# Side-chain swaps in a nanobody against a Rieske domain protein

The target is a Rieske domain-containing protein from Bacteroidota: MMHKKRLIILLVFTSAFFSCQKDTHPVPNVYVNIYINVTSTQYIELNNIGGWLYLTGGYNGIIVYRRSLNEFMAFDRACPHHPYNSPALDVDASGMLAECSDCGSSFLLYDGTVVQGPANLPLKAYRTIFDGIHLRIYN

The starting binder is a nanobody, numbered sequentially along its chain: QVQLAESGGGLVQPGGSLRLSCSASGGDVVLITMGWYRQAPGKQRELVASIFLIGLGLTNYADSVKGRFTISRDNVEKRVYLEMNNLKPEDTAVYYCNAHHNLRDYWGQGTQVTVSS

Modelled complex:
Amino acid sequence: MMHKKRLIILLVFTSAFFSCQKDTHPVPNVYVNIYINVTSTQYIELNNIGGWLYLTGGYNGIIVYRRSLNEFMAFDRACPHHPYNSPALDVDASGMLAECSDCGSSFLLYDGTVVQGPANLPLKAYRTIFDGIHLRIYN
Amino acid sequence: QVQLAESGGGLVQPGGSLRLSCSASGGDVVLITMGWYRQAPGKQRELVASIFLIGLGLTNYADSVKGRFTISRDNVEKRVYLEMNNLKPEDTAVYYCNAHHNLRDYWGQGTQVTVSS
């Protein structure tokens, strides 16, 4: 009885300890809660795998990218290398990269990973839930 | 300086096939993507297909060509190909090879594809 209670307290301690770790991504956190009906003609680019568009919101704007039939990626358009007072990232002509016009860093829209520096951290991602019609982008 | 050379254009009947080739030469830079764009008279240049040259070889296609066109790469030869099947009159355009590195786009001279009886 006493040994099991002490073990439970220790496990609760370790769980609380892990949940106190701070997010260190250099792009500032701002509130995001966006709902999109992807069947609307306003969002026709999102009907296709590999489709993308820009949204207002987040710190420096948002890129939405349809990675697969059931998956969207949503990234802040702030460059992780120098997020303050830099231009928003632009999607390149291929539709596969986001690029910083100031420093030349590039990122793969498929997963937000760095393709070319000087950036050394991936894009700031937002959570997504998709039900087949409505996409929610949030943090 | 990166230079791109296209080949394989021509005249073909509807339903026919063509294979475009593009070779990259010059410059000592790592190309990130290569691709094919097209421009019909009086229209803006549009993406046809692109391929990621690093890692997994991810591809992107315009909706109008999905299932009919296939892009592929040969990284050793610094070459990309576009296999065009079931060609339609609306595919008639000048096709340009593109390569991308660090905010810079390099373009070929273009090759004419004409789909007509």
């Amino acid at each position: 009885m006493m040994h099991k209670k002490r073990l439970i307290i220790l496990l609760v301690f370790t769980s609380a300890f892990f949940s106190c770790q701070k997010d260190t991504h250099p792009v500032p956190n701002v509130y995001v809660n966006i709902y999109i009906n992807v069947t609307s003609t306003q969002y026709i680019e999102l009907n296709n795998i590999g489709g993308w568009l820009y949204l207002t919101g987040g710190y420096n704007g948002i890129i939405v990218y349809r990675r697969s039939l059931n998956e969207f990626m949503a990234f802040d358009r702030a460059c992780p290398h120098h997020p303050y007072n830099s231009p928003a990232l632009d999607v390149d002509a291929s539709g596969m990269l986001a690029e910083c016009s100031d420093c030349g860093s590039s990122f793969l829209l498929y997963d937000g990973t760095v393709v070319q520096g000087p950036a050394n951290l991936p894009l700031k991602a937002y959570r997504t839930i998709f039900d087949g019609i409505h996409l929610r982008i949030y943090n | 300086q990166v230079q791109l050379a296209e080949s394989g254009g021509g005249l073909v009947q509807p339903g026919g096939s063509l294979r475009l080739s593009c070779s990259a030469s010059g410059g000592d830079v790592v190309l990130i993507t290569m691709g094919w764009y097209r421009q019909a008279p009086g229209k803006q240049r549009e993406l046809v297909a692109s391929i990621f040259l690093i890692g997994l070889g991810l591809t992107n296609y315009a909706d109008s060509v999905k299932g009919r066109f296939t892009i592929s790469r040969d990284n050793v030869e610094k070459r990309v190909y576009l296999e065009m099947n079931n060609l339609k009159p609306e595919d008639t355009a000048v096709y340009y090879c593109n390569a991308h590195h660090n905010l810079r786009d390099y373009w070929g001279q273009g090759t004419q594809v004409t789909v007509s009886s």

All structures and outcomes here come from a structural model, so they are plausible predictions that no measurement has verified.

## The CDR loops around target Ser94 and Glu99

Problem 1. Binder Thr33 rests on target Met96, and binder His100 lies against target Glu99, hydrogen-bonding to it. What follows from swapping Thr33 to Ile and His100 to Lys?

Solution. Predicted binding is greatly reduced, and the binder cannot be placed reliably. Lysine's charge suits glutamate, but its flexible chain may not reproduce the fit of histidine's ring. Either swap could be responsible.

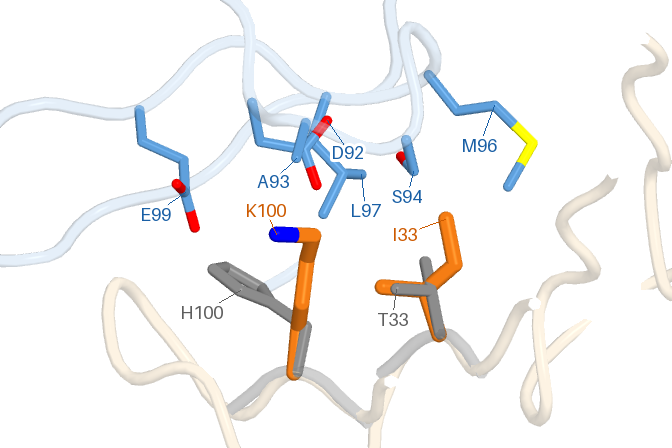
Thr33 to Ile and His100 to Lys, overlaid on the earlier pose near target Met96 and Glu99, with old side chains gray, new ones orange and target residues blue. Throughout, dashed lines are the polar contacts of just the one model drawn; the text follows the consensus of the predictions, so the two can differ.

Problem 2. Binder Ser50 hydrogen-bonds to the backbone of target Ser94, while binder Asn102 touches target Gln116. How do Ser50 to Gln and Asn102 to Tyr fare?

Solution. The calculation strongly disfavors them and yields no dependable complex. Both side chains grow, so crowding is a possible cause.

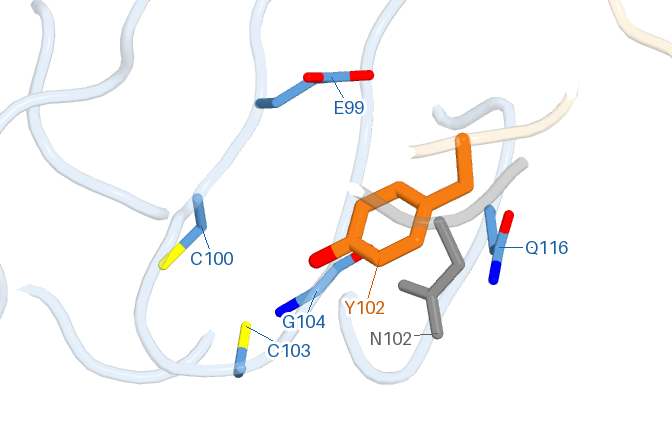
Asn102 to Tyr, with target Glu99, Gly104 and Gln116.

Problem 3. What if His100 to Lys, at target Glu99, is paired with Asn102 to Gly, at target Gln116?

Solution. Predicted affinity is much lower, and the new contacts are uncertain. Glycine might loosen CDR3 just as the histidine contact is lost.

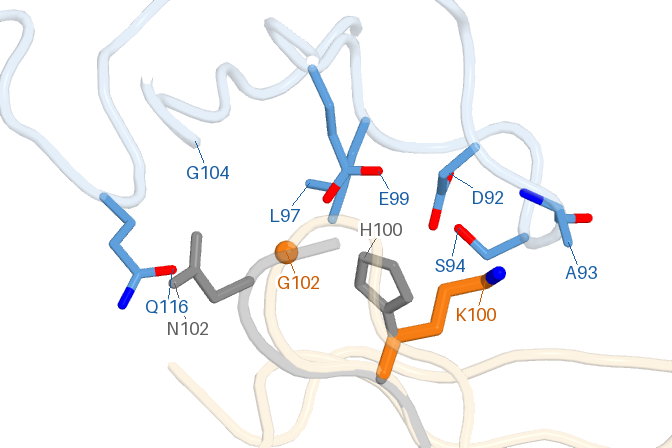
His100 to Lys and Asn102 to Gly, overlaid on the earlier pose near target Glu99 and Gln116.

Problem 4. Binder Asp28 has no lasting contact with the target. What does Asp28 to Asn do alongside His100 to Lys, at target Glu99?

Solution. The modelled interface deteriorates sharply, leaving no trustworthy arrangement. Since position 28 lies outside the interface, suspicion falls on the lysine.

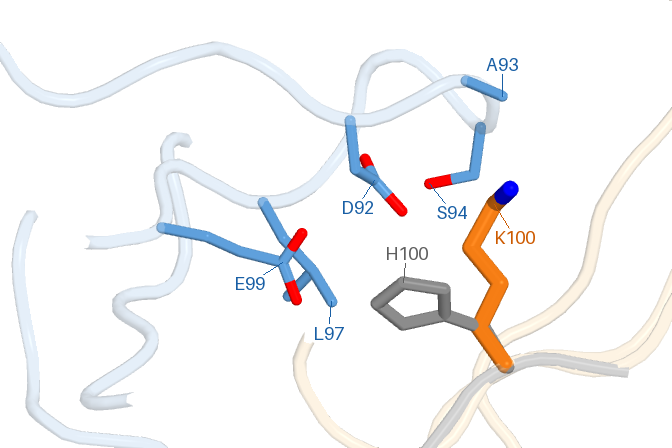
His100 to Lys, overlaid on the earlier pose near target Asp92 and Glu99.

## The interface rim and the contacts beside it

Problem 5. This step combines Asp28 to Asn in CDR1 with Leu56 to Ile in CDR2. Neither old residue consistently touches the target. What is the effect?

Solution. Predicted binding is improved, and this design becomes the current lead. One swap removes a negative charge and the other moves a side-chain branch, but neither new residue engages the target steadily, so contacts do not explain the gain.

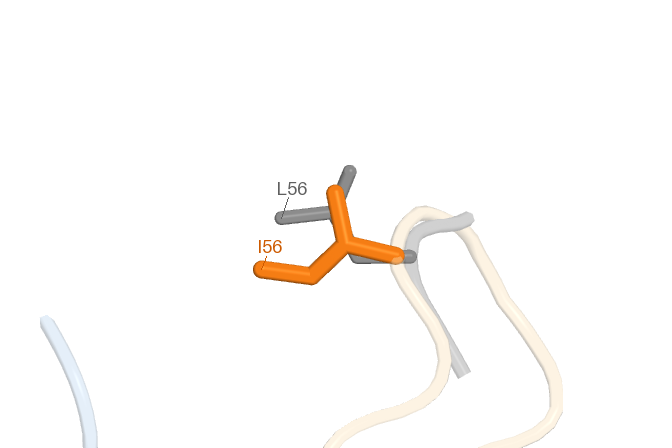
Leu56 to Ile, with no target residue near enough to draw.

Problem 6. Binder Ile32 sits against target Leu97 and Val115, and binder His100 still bonds to target Glu99. How do Ile32 to Ser and His100 to Lys compare with the current lead?

Solution. They are predicted to be highly deleterious, and the binding geometry is unresolved. Serine offers less hydrophobic surface, although the recurring lysine may suffice to explain the loss.

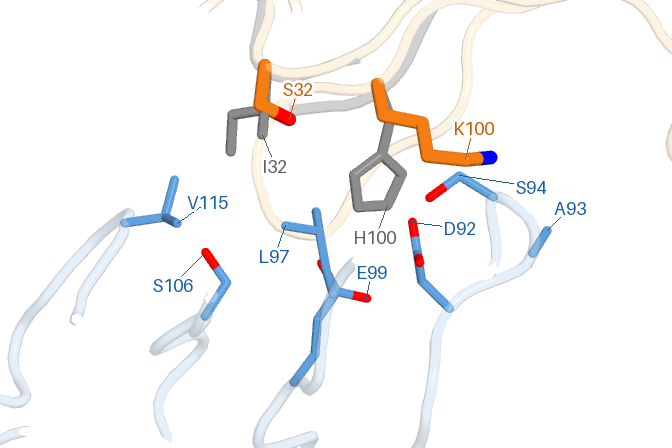
Ile32 to Ser and His100 to Lys, overlaid on the earlier pose near target Leu97, Glu99 and Val115.

Problem 7. Binder Leu103 lies along target Glu99, Ser101 and Gly104, sharing the glutamate with binder His100. What comes of His100 to Lys with Leu103 to Arg?

Solution. Predicted affinity is far lower, with no reliable placement. Adding positive charge near an acidic residue apparently cannot replace the original fit.

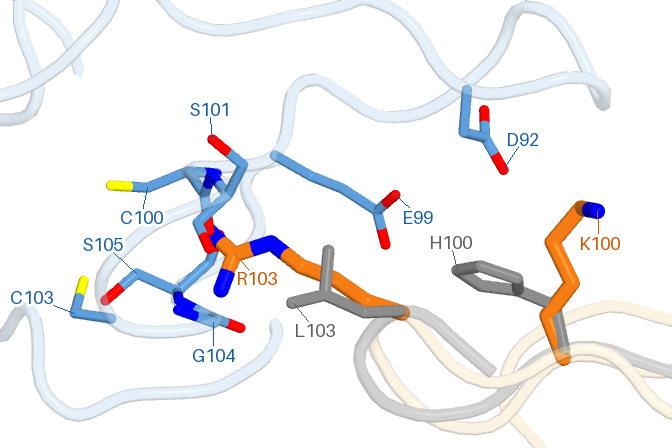
His100 to Lys and Leu103 to Arg, overlaid on the earlier pose near target Glu99, Ser101 and Gly104.

Problem 8. Binder Ile51 grazes target Met96, and binder Leu58 leans on target Leu108 and Tyr110. What happens with Ile51 to Pro and Leu58 to Asn?

Solution. The pair is heavily disfavored by the calculation, which settles on no clear complex. Proline may distort the strand entering CDR2, and polar asparagine may suit the hydrophobic patch poorly. This step cannot separate the two.

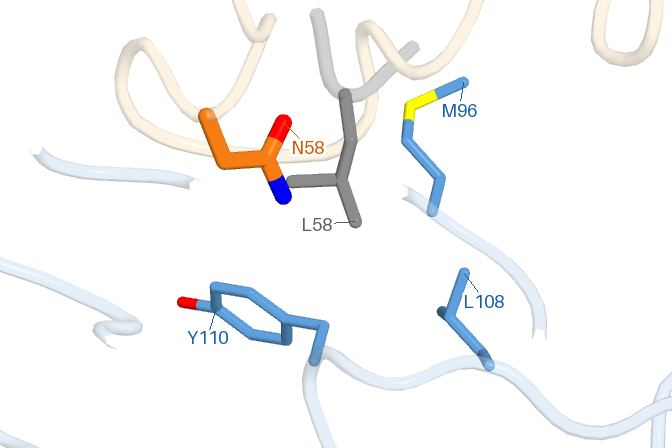
Leu58 to Asn, overlaid on the earlier pose near target Met96, Leu108 and Tyr110.

Problem 9. Binder Ile54 only brushes target Val115, and binder Arg104 has no regular target partner. What do Ile54 to Leu and Arg104 to Lys bring?

Solution. Predicted affinity is higher, so both swaps join the current lead. Leu54 still just reaches target Val115, and Lys104 gains no partner. The contacts leave the benefit of these conservative swaps unexplained.

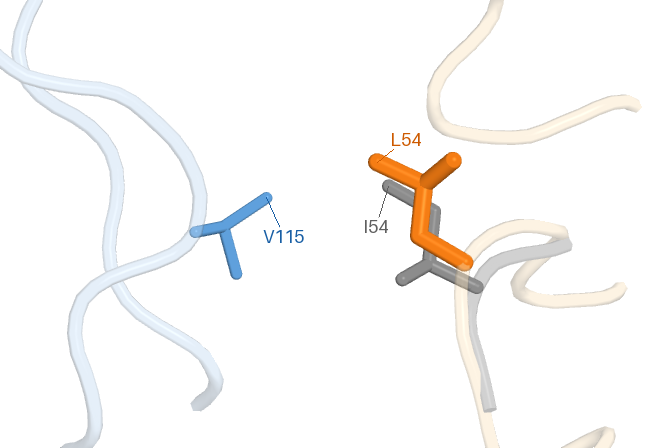
Ile54 to Leu, with target Val115.

## CDR1 against target Met96 and Leu97

Problem 10. Binder Val30 makes no persistent target contact, while binder Thr33 meets target Met96. How does the design respond to Val30 to Thr and Thr33 to Ile?

Solution. The modelled interface deteriorates. Ile33 reaches target Ser94, Met96 and Leu97, and Thr30 stays unengaged. However, binder Ile32 loses target Leu97, and binder Tyr37 loses its hydrogen bond to the backbone of target Ala93. The bulkier isoleucine may gain contacts at its neighbors' expense.

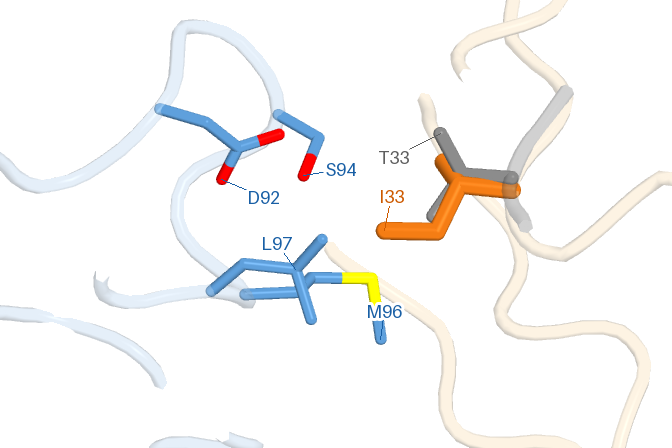
Thr33 to Ile, with target Ser94, Met96 and Leu97.

Problem 11. Binder Ile32 now touches target Leu97, Val115 and Gln116, and binder His100 retains target Glu99. How do Ile32 to Ser and His100 to Lys behave in this background?

Solution. Once again, predicted binding is greatly reduced and the binder's position is uncertain. The swaps adopted at 54 and 104 do not appear to compensate.

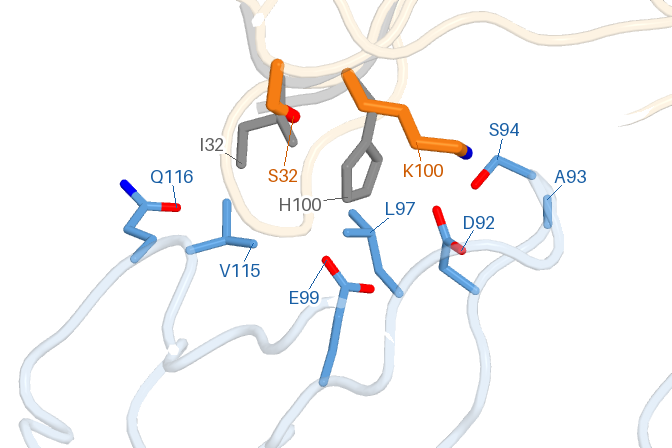
Ile32 to Ser and His100 to Lys, overlaid on the earlier pose near target Leu97, Glu99, Val115 and Gln116.

## The polar contacts at target Glu99, Gln116 and Ser94

Problem 12. With binder His100 on target Glu99 and binder Asn102 on target Gln116, what do His100 to Lys and Asn102 to Gly do to the current lead?

Solution. The calculation strongly disfavors them. This time Lys100 forms salt bridges with target Asp92 and Glu99 and touches target Leu97. Gly102 only skims target Glu99 and Gln116, while binder Leu103 loses target Ser101. The salt bridges may not repay the cost of stripping water from the charges and losing the ring's fit.

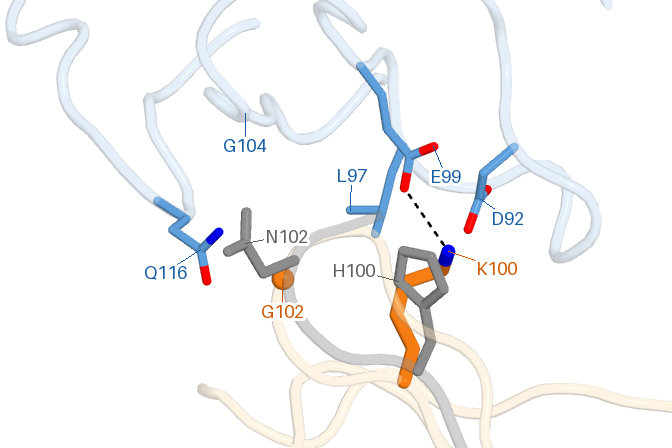
His100 to Lys and Asn102 to Gly, with target Asp92, Glu99 and Gln116.

Problem 13. Binder Leu54 lightly contacts target Val115, and binder Leu103 covers target Glu99, Ser101 and Gly104. What results from Leu54 to Ile with Leu103 to Thr?

Solution. Predicted affinity is much lower, and no credible complex emerges. Earlier designs accommodate Ile54, so the likelier cause is threonine, perhaps too short and polar to replace leucine.

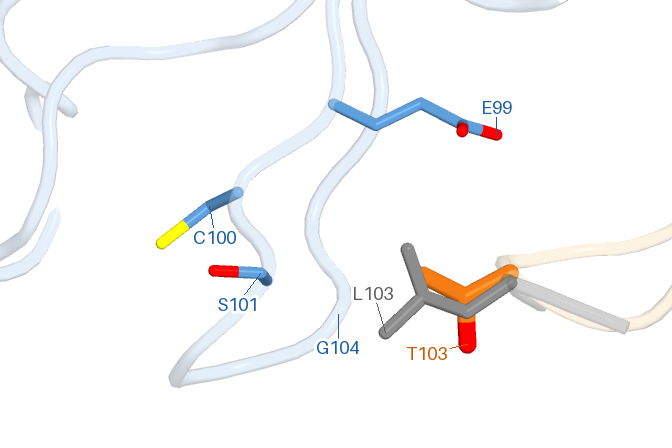
Leu103 to Thr, with target Glu99, Ser101 and Gly104.

Problem 14. Binder Ile32 contacts target Leu97, Val115 and Gln116, sharing the glutamine with binder Asn102. What about Ile32 to Ser with Asn102 to Gly?

Solution. The pair is predicted to be roughly neutral and is not kept. Ser32 scarcely reaches target Leu97 and Val115, but the Gly102 backbone hydrogen-bonds to target Gln116. Binder His101 also bonds to that glutamine, and binder Phe52 picks up target Leu97, possibly offsetting the lost packing. This tolerance points to Lys100 as the main liability in earlier steps with either swap.

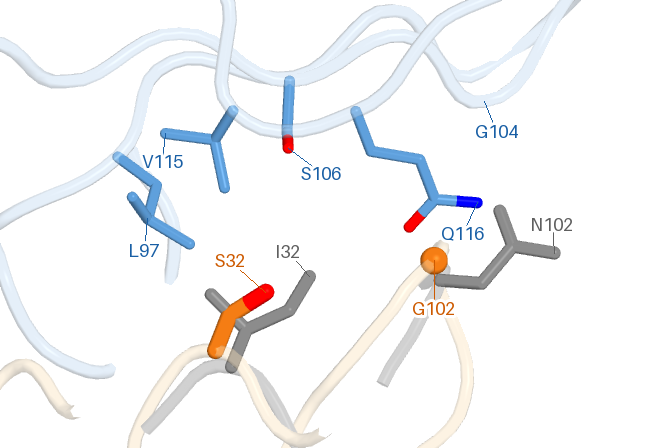
Ile32 to Ser and Asn102 to Gly, with target Leu97, Val115 and Gln116.

Problem 15. Binder Ser50 bonds to the backbone of target Ser94, and binder Asn102 rests against target Gln116. How do Ser50 to Val and Asn102 to Leu fare?

Solution. Predicted binding is reduced. Val50 touches target Ser94 and Met96 without the hydrogen bond, while Leu102 keeps contact with target Gln116. Losing serine's small hydroxyl side chain could explain both this step and step 2, although both also alter position 102.

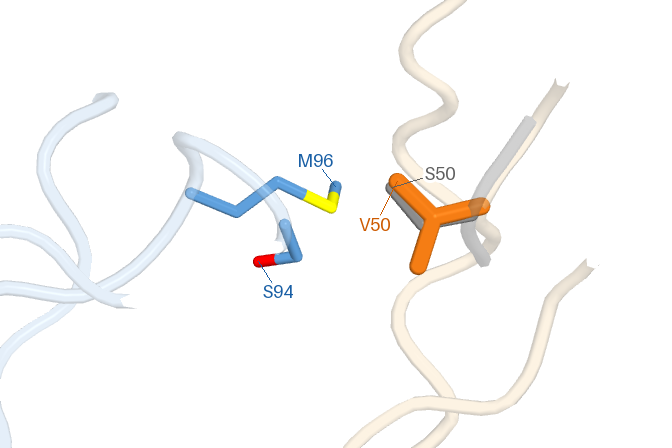
Ser50 to Val, with target Ser94 and Met96.

## The whole interface

The best design comes from step 9 and carries Asp28 to Asn, Ile54 to Leu, Leu56 to Ile and Arg104 to Lys. Its interface is modelled with confidence, and the calculation strongly favors it over the start.

Its sequence is: QVQLAESGGGLVQPGGSLRLSCSASGGNVVLITMGWYRQAPGKQRELVASIFLLGIGLTNYADSVKGRFTISRDNVEKRVYLEMNNLKPEDTAVYYCNAHHNLKDYWGQGTQVTVSS

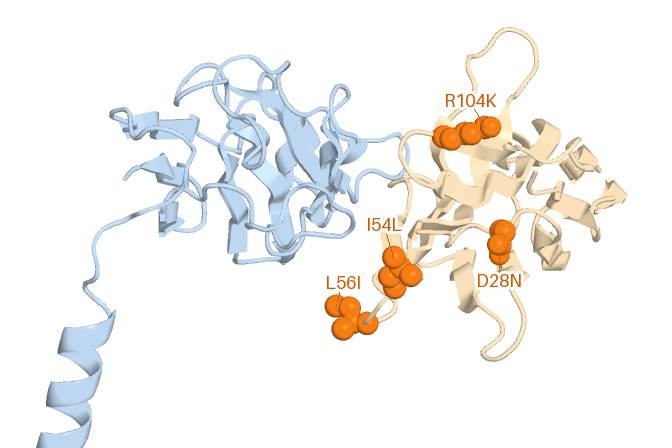
The final complex, with the target pale blue, the binder pale orange and side chains that differ from the start as orange spheres.

The predictions favor preserving the central contacts. Binder Tyr37, Ser50 and Asn60 supply polar groups that hydrogen-bond to the target backbone at Ala93 or Ser94, with binder Leu47 packed alongside. Binder Asp63 and Lys66 bond to target Asn48 and the Ile49 backbone, respectively. Hydrophobic binder residues Ile32, Phe52 and Leu58, helped by compact Thr33, cover target Met96, Leu97, Leu108, Tyr110 and Val115. Around target Glu99, the favored binder residues are a hydrogen-bonding histidine at 100 and a nonpolar leucine at 103.

The calculation tolerates shrinking binder positions 32 and 102 together, and its gains come from conservative swaps at the rim. It argues against lysine at 100, arginine or threonine at 103, larger side chains at 33 or 50, and proline at 51 with asparagine at 58. Because every step pairs its swaps, each single-position preference remains an inference.